# Side-chain choices in a minibinder for a Streptomyces DUF6197 family protein

The starting design is a 64-residue minibinder that rests its first two helices against a DUF6197 family protein from Streptomyces. All structures and binding effects described here are computed, not measured.

Target sequence: MPSTHRVLRRMATVINTHGLHRGEQFAAHGPTDALDICAIAYIVAEDRPAPAVFFNDEVASFELIEASDRAMAAIRAISAALDTEPCDTNGGPDYIEHVSNWAATPPIGATEPPTTSEVIGRILRAADSIARDHTLPPHHHAA

Starting design: PSPEYYKAYQEAKKILVPIAKRRGLSLRALFRFQQSPEFEALVEQDPDEAEVDAVVAEWEAAQQ

Here is the predicted structure of the unmutated complex.
Amino acid sequence: MPSTHRVLRRMATVINTHGLHRGEQFAAHGPTDALDICAIAYIVAEDRPAPAVFFNDEVASFELIEASDRAMAAIRAISAALDTEPCDTNGGPDYIEHVSNWAATPPIGATEPPTTSEVIGRILRAADSIARDHTLPPHHHAA
Amino acid sequence: PSPEYYKAYQEAKKILVPIAKRRGLSLRALFRFQQSPEFEALVEQDPDEAEVDAVVAEWEAAQQ
Repeated sequence: MPSTHRVLRRMATVINTHGLHRGEQFAAHGPTDALDICAIAYIVAEDRPAPAVFFNDEVASFELIEASDRAMAAIRAISAALDTEPCDTNGGPDYIEHVSNWAATPPIGATEPPTTSEVIGRILRAADSIARDHTLPPHHHAA
Repeated sequence: PSPEYYKAYQEAKKILVPIAKRRGLSLRALFRFQQSPEFEALVEQDPDEAEVDAVVAEWEAAQQ
């Protein structure tokens, strides 16, 4: 099972290669294979291609991403690295809205969303933060 | 923007997001409203839930 920091680093590679989708739905058909940042967390965490619902069913997509513990761990780690807090919906923090909103909309006082480089940098800082919280694995192994 | 405006914006957003979810706005519709002049005006007014809800409803109707 991939660790959260490895999921985050793979997300950074995907974003660097394919960019981010910031428009309607979690994906759009077009000349690039770009996906929403939370859709990227899902495909990396589950190691599978983008499901058809990402293109045409936002509610089903939201539910699919939320059902992945590994994707949500990565999304929560990014959320924790942002300068704002997630809003509460349905009795708890809405991490998908928090991270998708950040990656897709201009911050206050800006005219453009964060660049792909800025998004990648924040994801890598989140990955480093998670890695620091782990005890180093033992290298002495009897088997 | 001033720190006071930034705080007011974040407080208004905390009211907005649950309303948008309850009304079934898509994430992208929410993001468009968040950037609209209508929401900007709300931020300046220190709105309550009823005030935000009414403006969202009017904006949503105007989108159709």

At the binder's N-terminal end, Pro1, Tyr5, Tyr6 and Tyr9 gather around Ile108 in a target loop. Further along helix 1, Lys13 and Lys21 form salt bridges with the target's Glu97 and Asp94. Binder helix 2 sets Leu27 against target Phe26 and Phe62, Arg28 and Arg32 by the loop carrying target Glu24, and Phe31 and Gln34 beside target Asn101.

Each trial makes substitutions in the working design, meaning the best binder so far, and only improvements are carried forward.

## Trial 1: L27D

Leu27, in binder helix 2, lies against the target's Phe26, Glu58, Phe62 and Glu97, and its backbone hydrogen-bonds to Glu58. The L27D variant is predicted to perform far worse than the working design.

No reliable bound arrangement emerges. Aspartate probably suits this site poorly because it offers the aromatic rings little nonpolar surface and brings a negative charge near the glutamates.

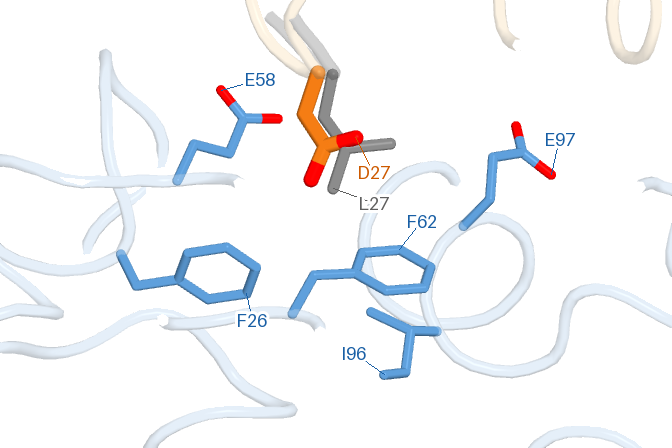
L27D overlaid on the earlier pose, with the old side chain gray, the new one orange, and target residues including Phe26, Glu58, Phe62 and Glu97 blue. Throughout, dashed lines are the polar contacts of just the one model drawn; the description keeps to bonds found in a majority of the models.

## Trial 2: F31L

Phe31, in binder helix 2, covers the target's Ser100, Asn101, Ala104 and Thr105. The F31L variant is expected to bind much less strongly.

It cannot be placed on the target with confidence. Both side chains are hydrophobic, so the difficulty may be shape: a branched leucine need not fit where a flat ring does.

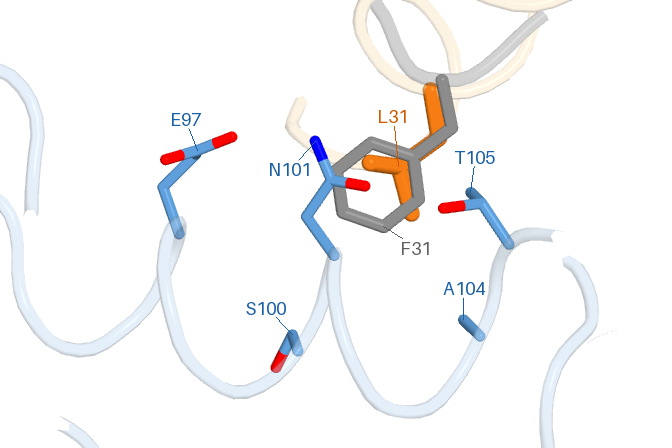
F31L beside target Ser100, Asn101, Ala104 and Thr105.

## Trial 3: Y5P

Consider Y5P, which replaces a helix 1 tyrosine resting on target Ile108. Relative to the working design, predicted affinity is lowered.

Pro5 makes no lasting contact. Binder Pro1 also leaves target Ile108 and Gly109, and binder Leu27 leaves target Phe26. Besides removing a ring, proline restricts the backbone, which may reposition the start of the helix.

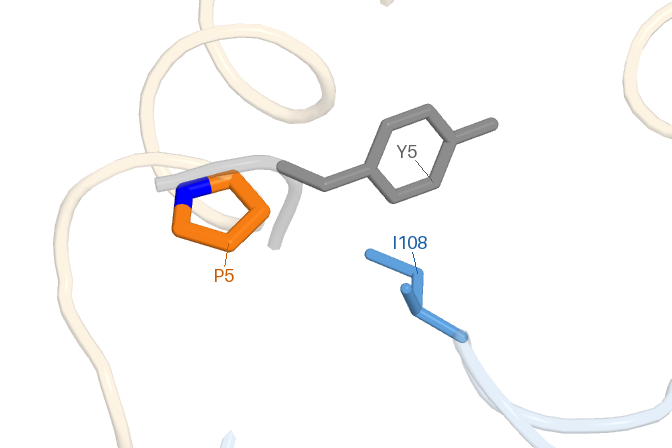
Y5P beside target Ile108.

## Trial 4: Q34H

Gln34, in binder helix 2, hydrogen-bonds to target Asn101. The binder with Q34H is predicted to bind far less avidly than the working design.

Its bound position is uncertain. Histidine can form hydrogen bonds too, but its rigid ring may not reproduce the reach and angle of glutamine's amide.

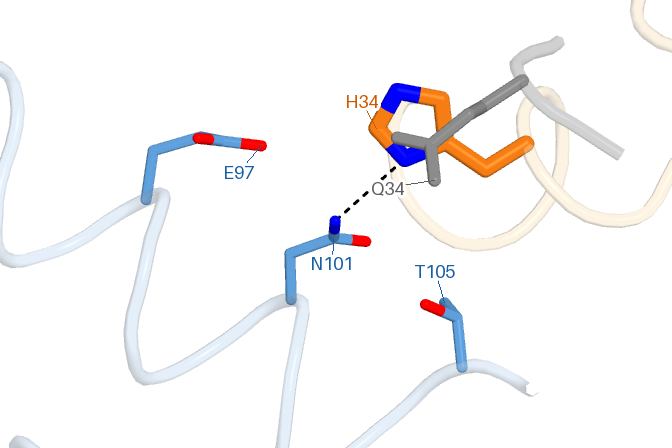
Q34H with target Glu97, Asn101 and Thr105.

## Trial 5: R28Q

Arg28, in binder helix 2, touches target Gly23 and Glu24, hydrogen-bonds to the target backbone at Arg22 and Gly23, and forms a salt bridge with target Asp36. In the R28Q variant, the modelled hold on the target is much stronger, and R28Q joins the working design.

Gln28 still lies against Gly23 and Glu24 but makes none of those polar bonds, and binder Leu27 loses target Phe26. The contacts do not explain the gain. Possibly stripping water from arginine's charge costs more here than its bonds repay.

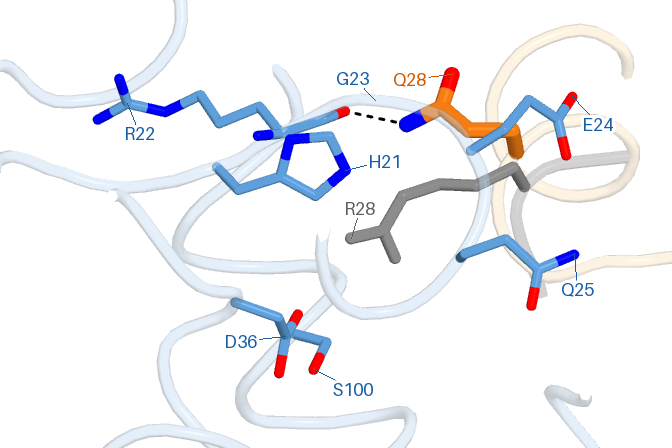
R28Q among target Arg22, Gly23, Glu24 and Asp36.

## Trial 6: K13Q

Lys13, in binder helix 1, leans on target Cys87 and pairs with target Glu97. Against the target, the K13Q variant is computed to perform far worse than the working design.

Gln13 keeps the Cys87 contact but, being neutral, cannot form the salt bridge. This suggests that positive charge matters at this position.

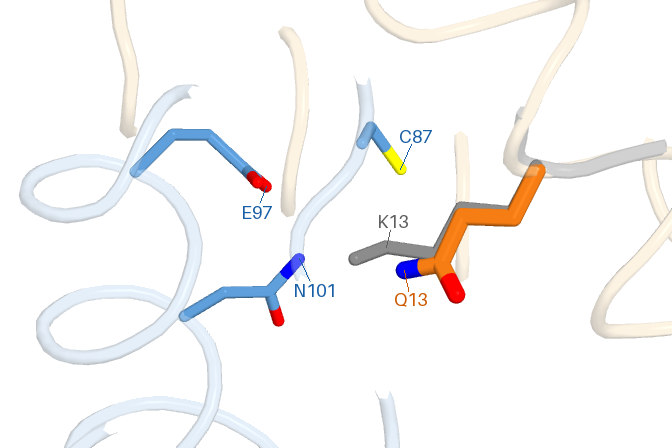
K13Q with target Cys87, Glu97 and Asn101.

## Trial 7: Y9M

Tyr9 is one of the binder's helix 1 rings around target Ile108. The Y9M variant is predicted to bind much less strongly.

Met9 still reaches Ile108, but binder Tyr5 no longer does. A ring at position 9 may organize this cluster in a way that flexible methionine cannot.

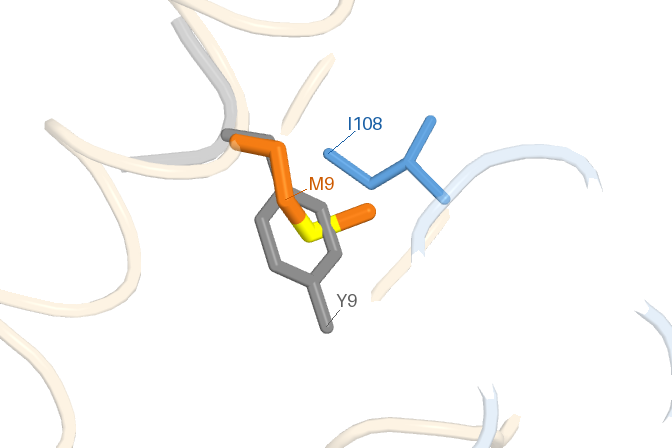
Y9M beside target Ile108.

## Trial 8: R32M

Consider R32M, at a helix 2 arginine that forms a salt bridge with target Glu24. Computed affinity falls below that of the working design.

Met32 finds no stable partner, although binder Leu27 regains target Phe26. Losing the charge pair with nothing comparable in return is the likely cost.

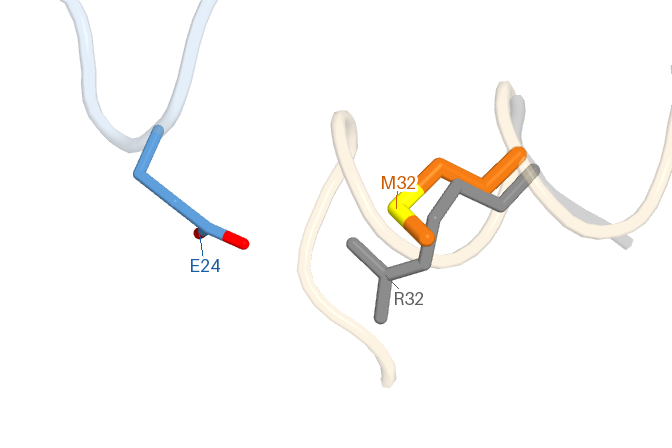
R32M beside target Glu24.

## Trial 9: K13I, L30S and Q34E

Binder Lys13 contacts target Cys87 and Glu97, while on helix 2 Leu30 touches the same glutamate and Gln34 bonds to target Asn101. With K13I, L30S and Q34E, the binder is expected to bind far less avidly than the working design.

No dependable complex is obtained. Removing a positive charge and adding a negative one near Glu97 is plausibly unfavorable, but no single substitution can be blamed.

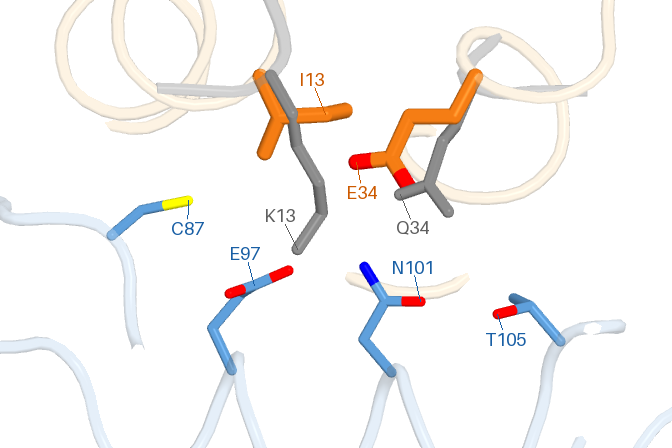
K13I and Q34E overlaid on the earlier pose, with target Cys87, Glu97, Asn101 and Thr105.

## Trial 10: Y9F

Y9F removes only the hydroxyl from binder Tyr9, which sits against target Ile108. In this variant, the predicted hold is essentially unchanged, so Tyr9 stays.

Phe9 keeps the contact, and binder Gln35 now touches target Thr105. Set beside Y9M, this suggests that the ring matters and the hydroxyl is dispensable.

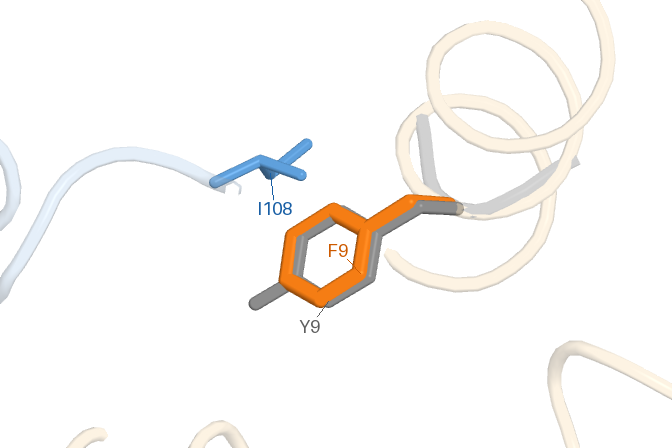
Y9F beside target Ile108.

## Trial 11: P1Y

Pro1, in the loop at the binder's tip, contacts target Ile108 and Gly109. The P1Y variant is predicted to perform on par with the working design and is not kept.

Tyr1 only grazes Ile108, so close packing by this terminal residue probably contributes little.

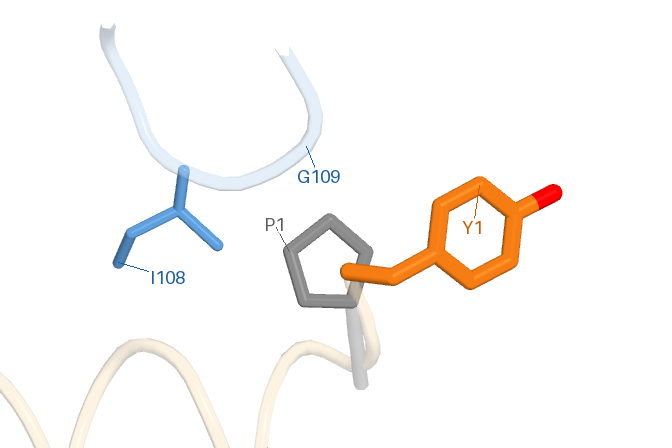
P1Y with target Ile108 and Gly109.

## Trial 12: K13R

K13R exchanges one basic residue for another where binder Lys13 meets target Cys87 and Glu97. The variant is expected to bind more strongly and becomes the working design.

Arg13 keeps both the Cys87 contact and the salt bridge. With the same partners, the gain may come from the longer side chain and broad guanidinium group meeting the carboxylate more favorably.

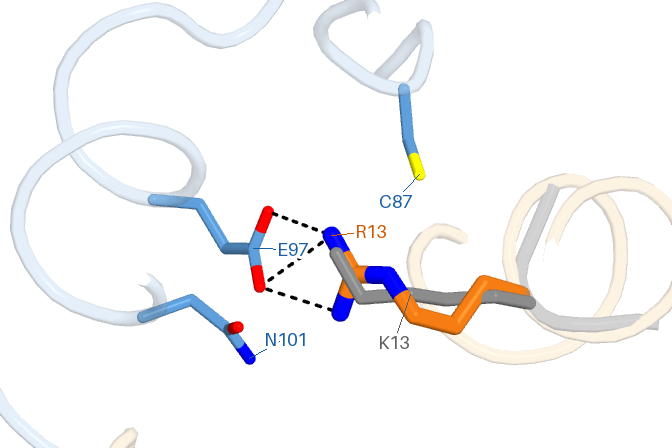
K13R with target Cys87, Glu97 and Asn101.

## Trial 13: P18H, Q28S and Q34S

Consider P18H, Q28S and Q34S together. Pro18 in binder helix 1 touches target Thr89, Gln28 rests on target Gly23 and Glu24, and Gln34 bonds to target Asn101. Relative to the working design, predicted affinity is greatly lowered.

The variant has no well-defined placement. Serine may be too short to stand in for either glutamine, though the effects of the three substitutions cannot be separated.

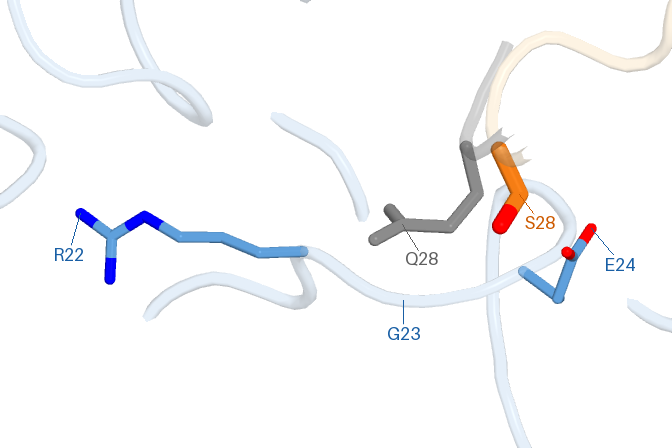
Q28S overlaid on the earlier pose, with target Arg22, Gly23 and Glu24.

## Trial 14: L27H

Binder Leu27 now contacts target Glu58, Phe62 and Glu97, with its backbone bonded to Glu58. The binder with L27H is modelled as binding less avidly than the working design.

His27 keeps the backbone bond, touches target Phe26 and Glu58, and adds hydrogen bonds to Glu58 and the backbone of target Gln25. However, it loses Phe62 and Glu97. As with aspartate, a polar group seems a poor exchange for leucine's nonpolar packing.

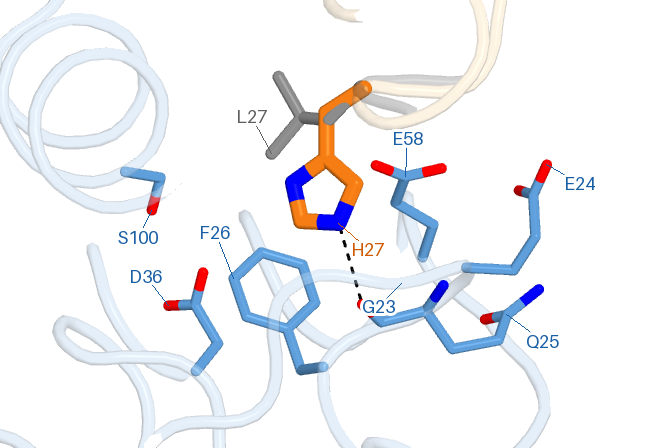
L27H with target Gln25, Phe26 and Glu58.

## Trial 15: R13K, I19V and R32Q

Binder Arg13 and Arg32 pair with target Glu97 and Glu24, respectively, while Ile19 in helix 1 has no regular target contact. With R13K, I19V and R32Q, the computed hold on the target is weaker.

Lys13 retains the salt bridge, Val19 stays unengaged, and Gln32 loses Glu24. Trials 8 and 12 suggest that either arginine replacement could contribute.

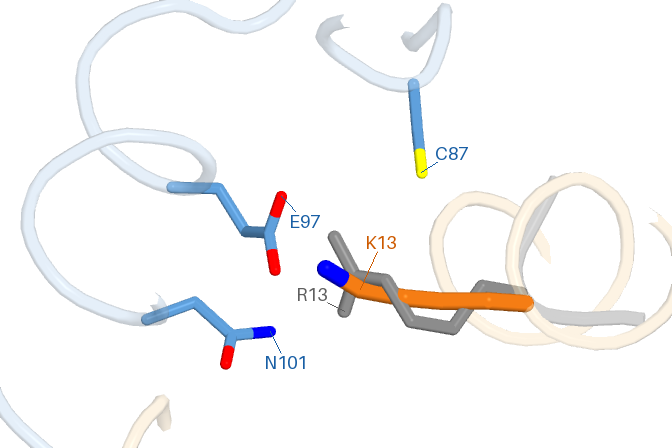
R13K with target Cys87, Glu97 and Asn101.

## Trial 16: L30K

Leu30, in binder helix 2, lies against target Glu97. The L30K variant is predicted to perform about as well as the working design, so Leu30 stays.

Lys30 preserves that packing and adds a salt bridge to Glu97, while binder Arg13 gains a hydrogen bond to target Asn101. Because Arg13 already pairs with this glutamate, another positive charge may add little.

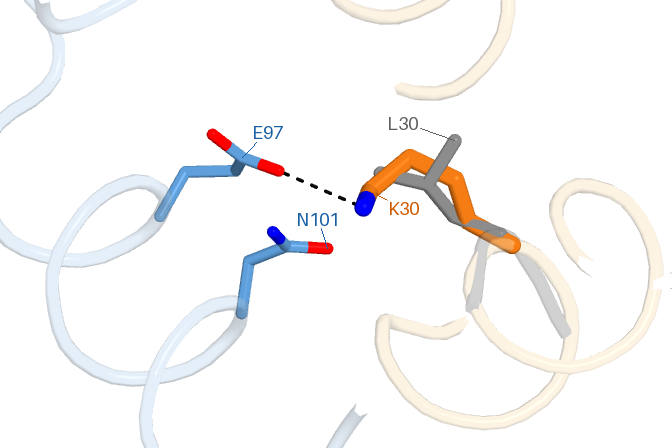
L30K with target Glu97 and Asn101.

## Trial 17: Q28Y, A29N and F31S

On binder helix 2, Gln28 contacts target Gly23 and Glu24, Ala29 brushes that glutamate, and Phe31 covers target Ser100, Asn101, Ala104 and Thr105. The variant with Q28Y, A29N and F31S is expected to bind more strongly, and all three are carried forward.

Tyr28 and Asn29 keep their predecessors' contacts, while Ser31 trades broad packing for a hydrogen bond to Thr105. Binder Arg13 gains a bond to Asn101, and binder Leu27 regains target Phe26. Meanwhile, binder Pro1 loses target Gly109, and binder Arg32 loses its salt bridge. The helix may settle differently with a larger residue at 28 and a smaller one at 31, but the gain can be credited only to the combination.

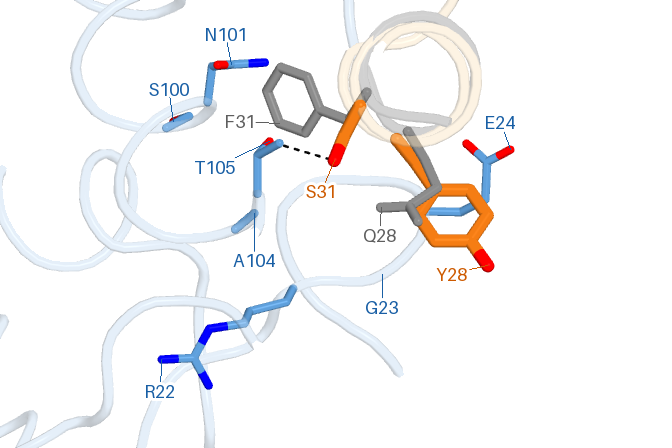
F31S and Q28Y with target Gly23, Glu24, Asn101 and Thr105.

## Trial 18: S31T

Consider S31T, at the binder serine that hydrogen-bonds to target Thr105. Predicted affinity is neither clearly raised nor lowered, and Ser31 stays.

Thr31 keeps the bond and also presses against Thr105. The shared hydroxyl seems to matter more than the added methyl group.

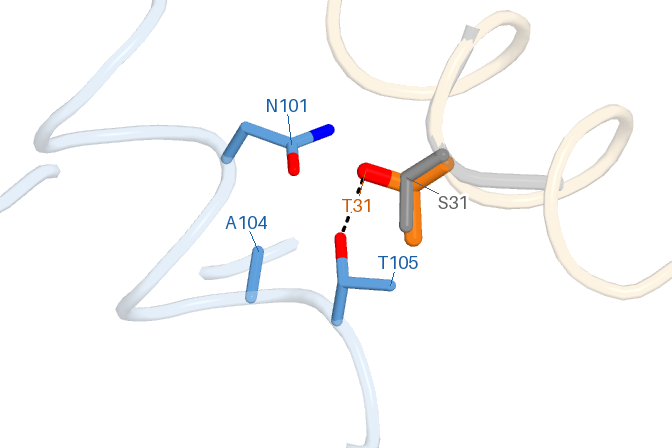
S31T with target Asn101, Ala104 and Thr105.

## Trial 19: Y6L

Tyr6, in binder helix 1, touches target Ile108. The binder with Y6L is predicted to bind about as avidly as the working design, which keeps Tyr6.

Leu6 also touches Ile108, suggesting that nonpolar bulk is enough at this position.

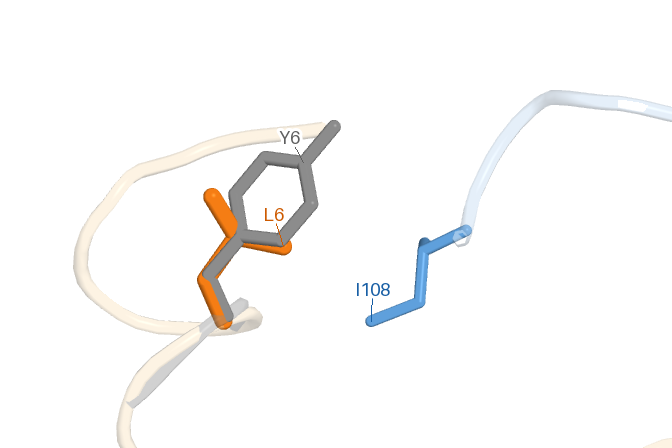
Y6L beside target Ile108.

## The final design

The best design is the one from trial 17. It differs from the start by K13R, R28Y, A29N and F31S, and is predicted to bind far better, through a confidently modelled interface.

Final sequence: PSPEYYKAYQEARKILVPIAKRRGLSLYNLSRFQQSPEFEALVEQDPDEAEVDAVVAEWEAAQQ

In this complex, binder Gln10 also touches target Thr84 and hydrogen-bonds to the backbone of target Glu85. Binder Ser26 bonds to target Glu24, and binder Gln35 rests on target Pro106.

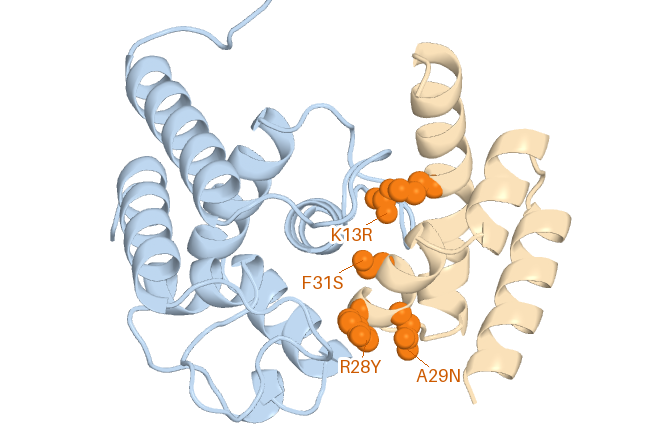
The whole final complex, with the target pale blue, the binder pale orange, and side chains that differ from the start as orange spheres.

## What this target wants from a binder

The predictions favor nonpolar packing on either side of a polar center. Binder position 27 suits leucine, against target Phe26 and Phe62. Around target Ile108, the binder does best keeping Tyr5 and an aromatic ring at 9, while positions 1 and 6 are more tolerant. In the center, binder position 13 favors a positive charge, preferably arginine, for target Glu97, and position 34 favors glutamine for target Asn101.

At binder position 28, neutral glutamine is favored over arginine. Tyrosine also serves there alongside Asn29 and a small hydroxyl residue at 31 that bonds to target Thr105.

The predictions argue against proline at binder position 5, methionine at 9, a neutral residue at 13, aspartate or histidine at 27, leucine at 31, methionine at 32 and histidine at 34. They also show that an added hydrogen bond or salt bridge does not by itself bring tighter modelled binding.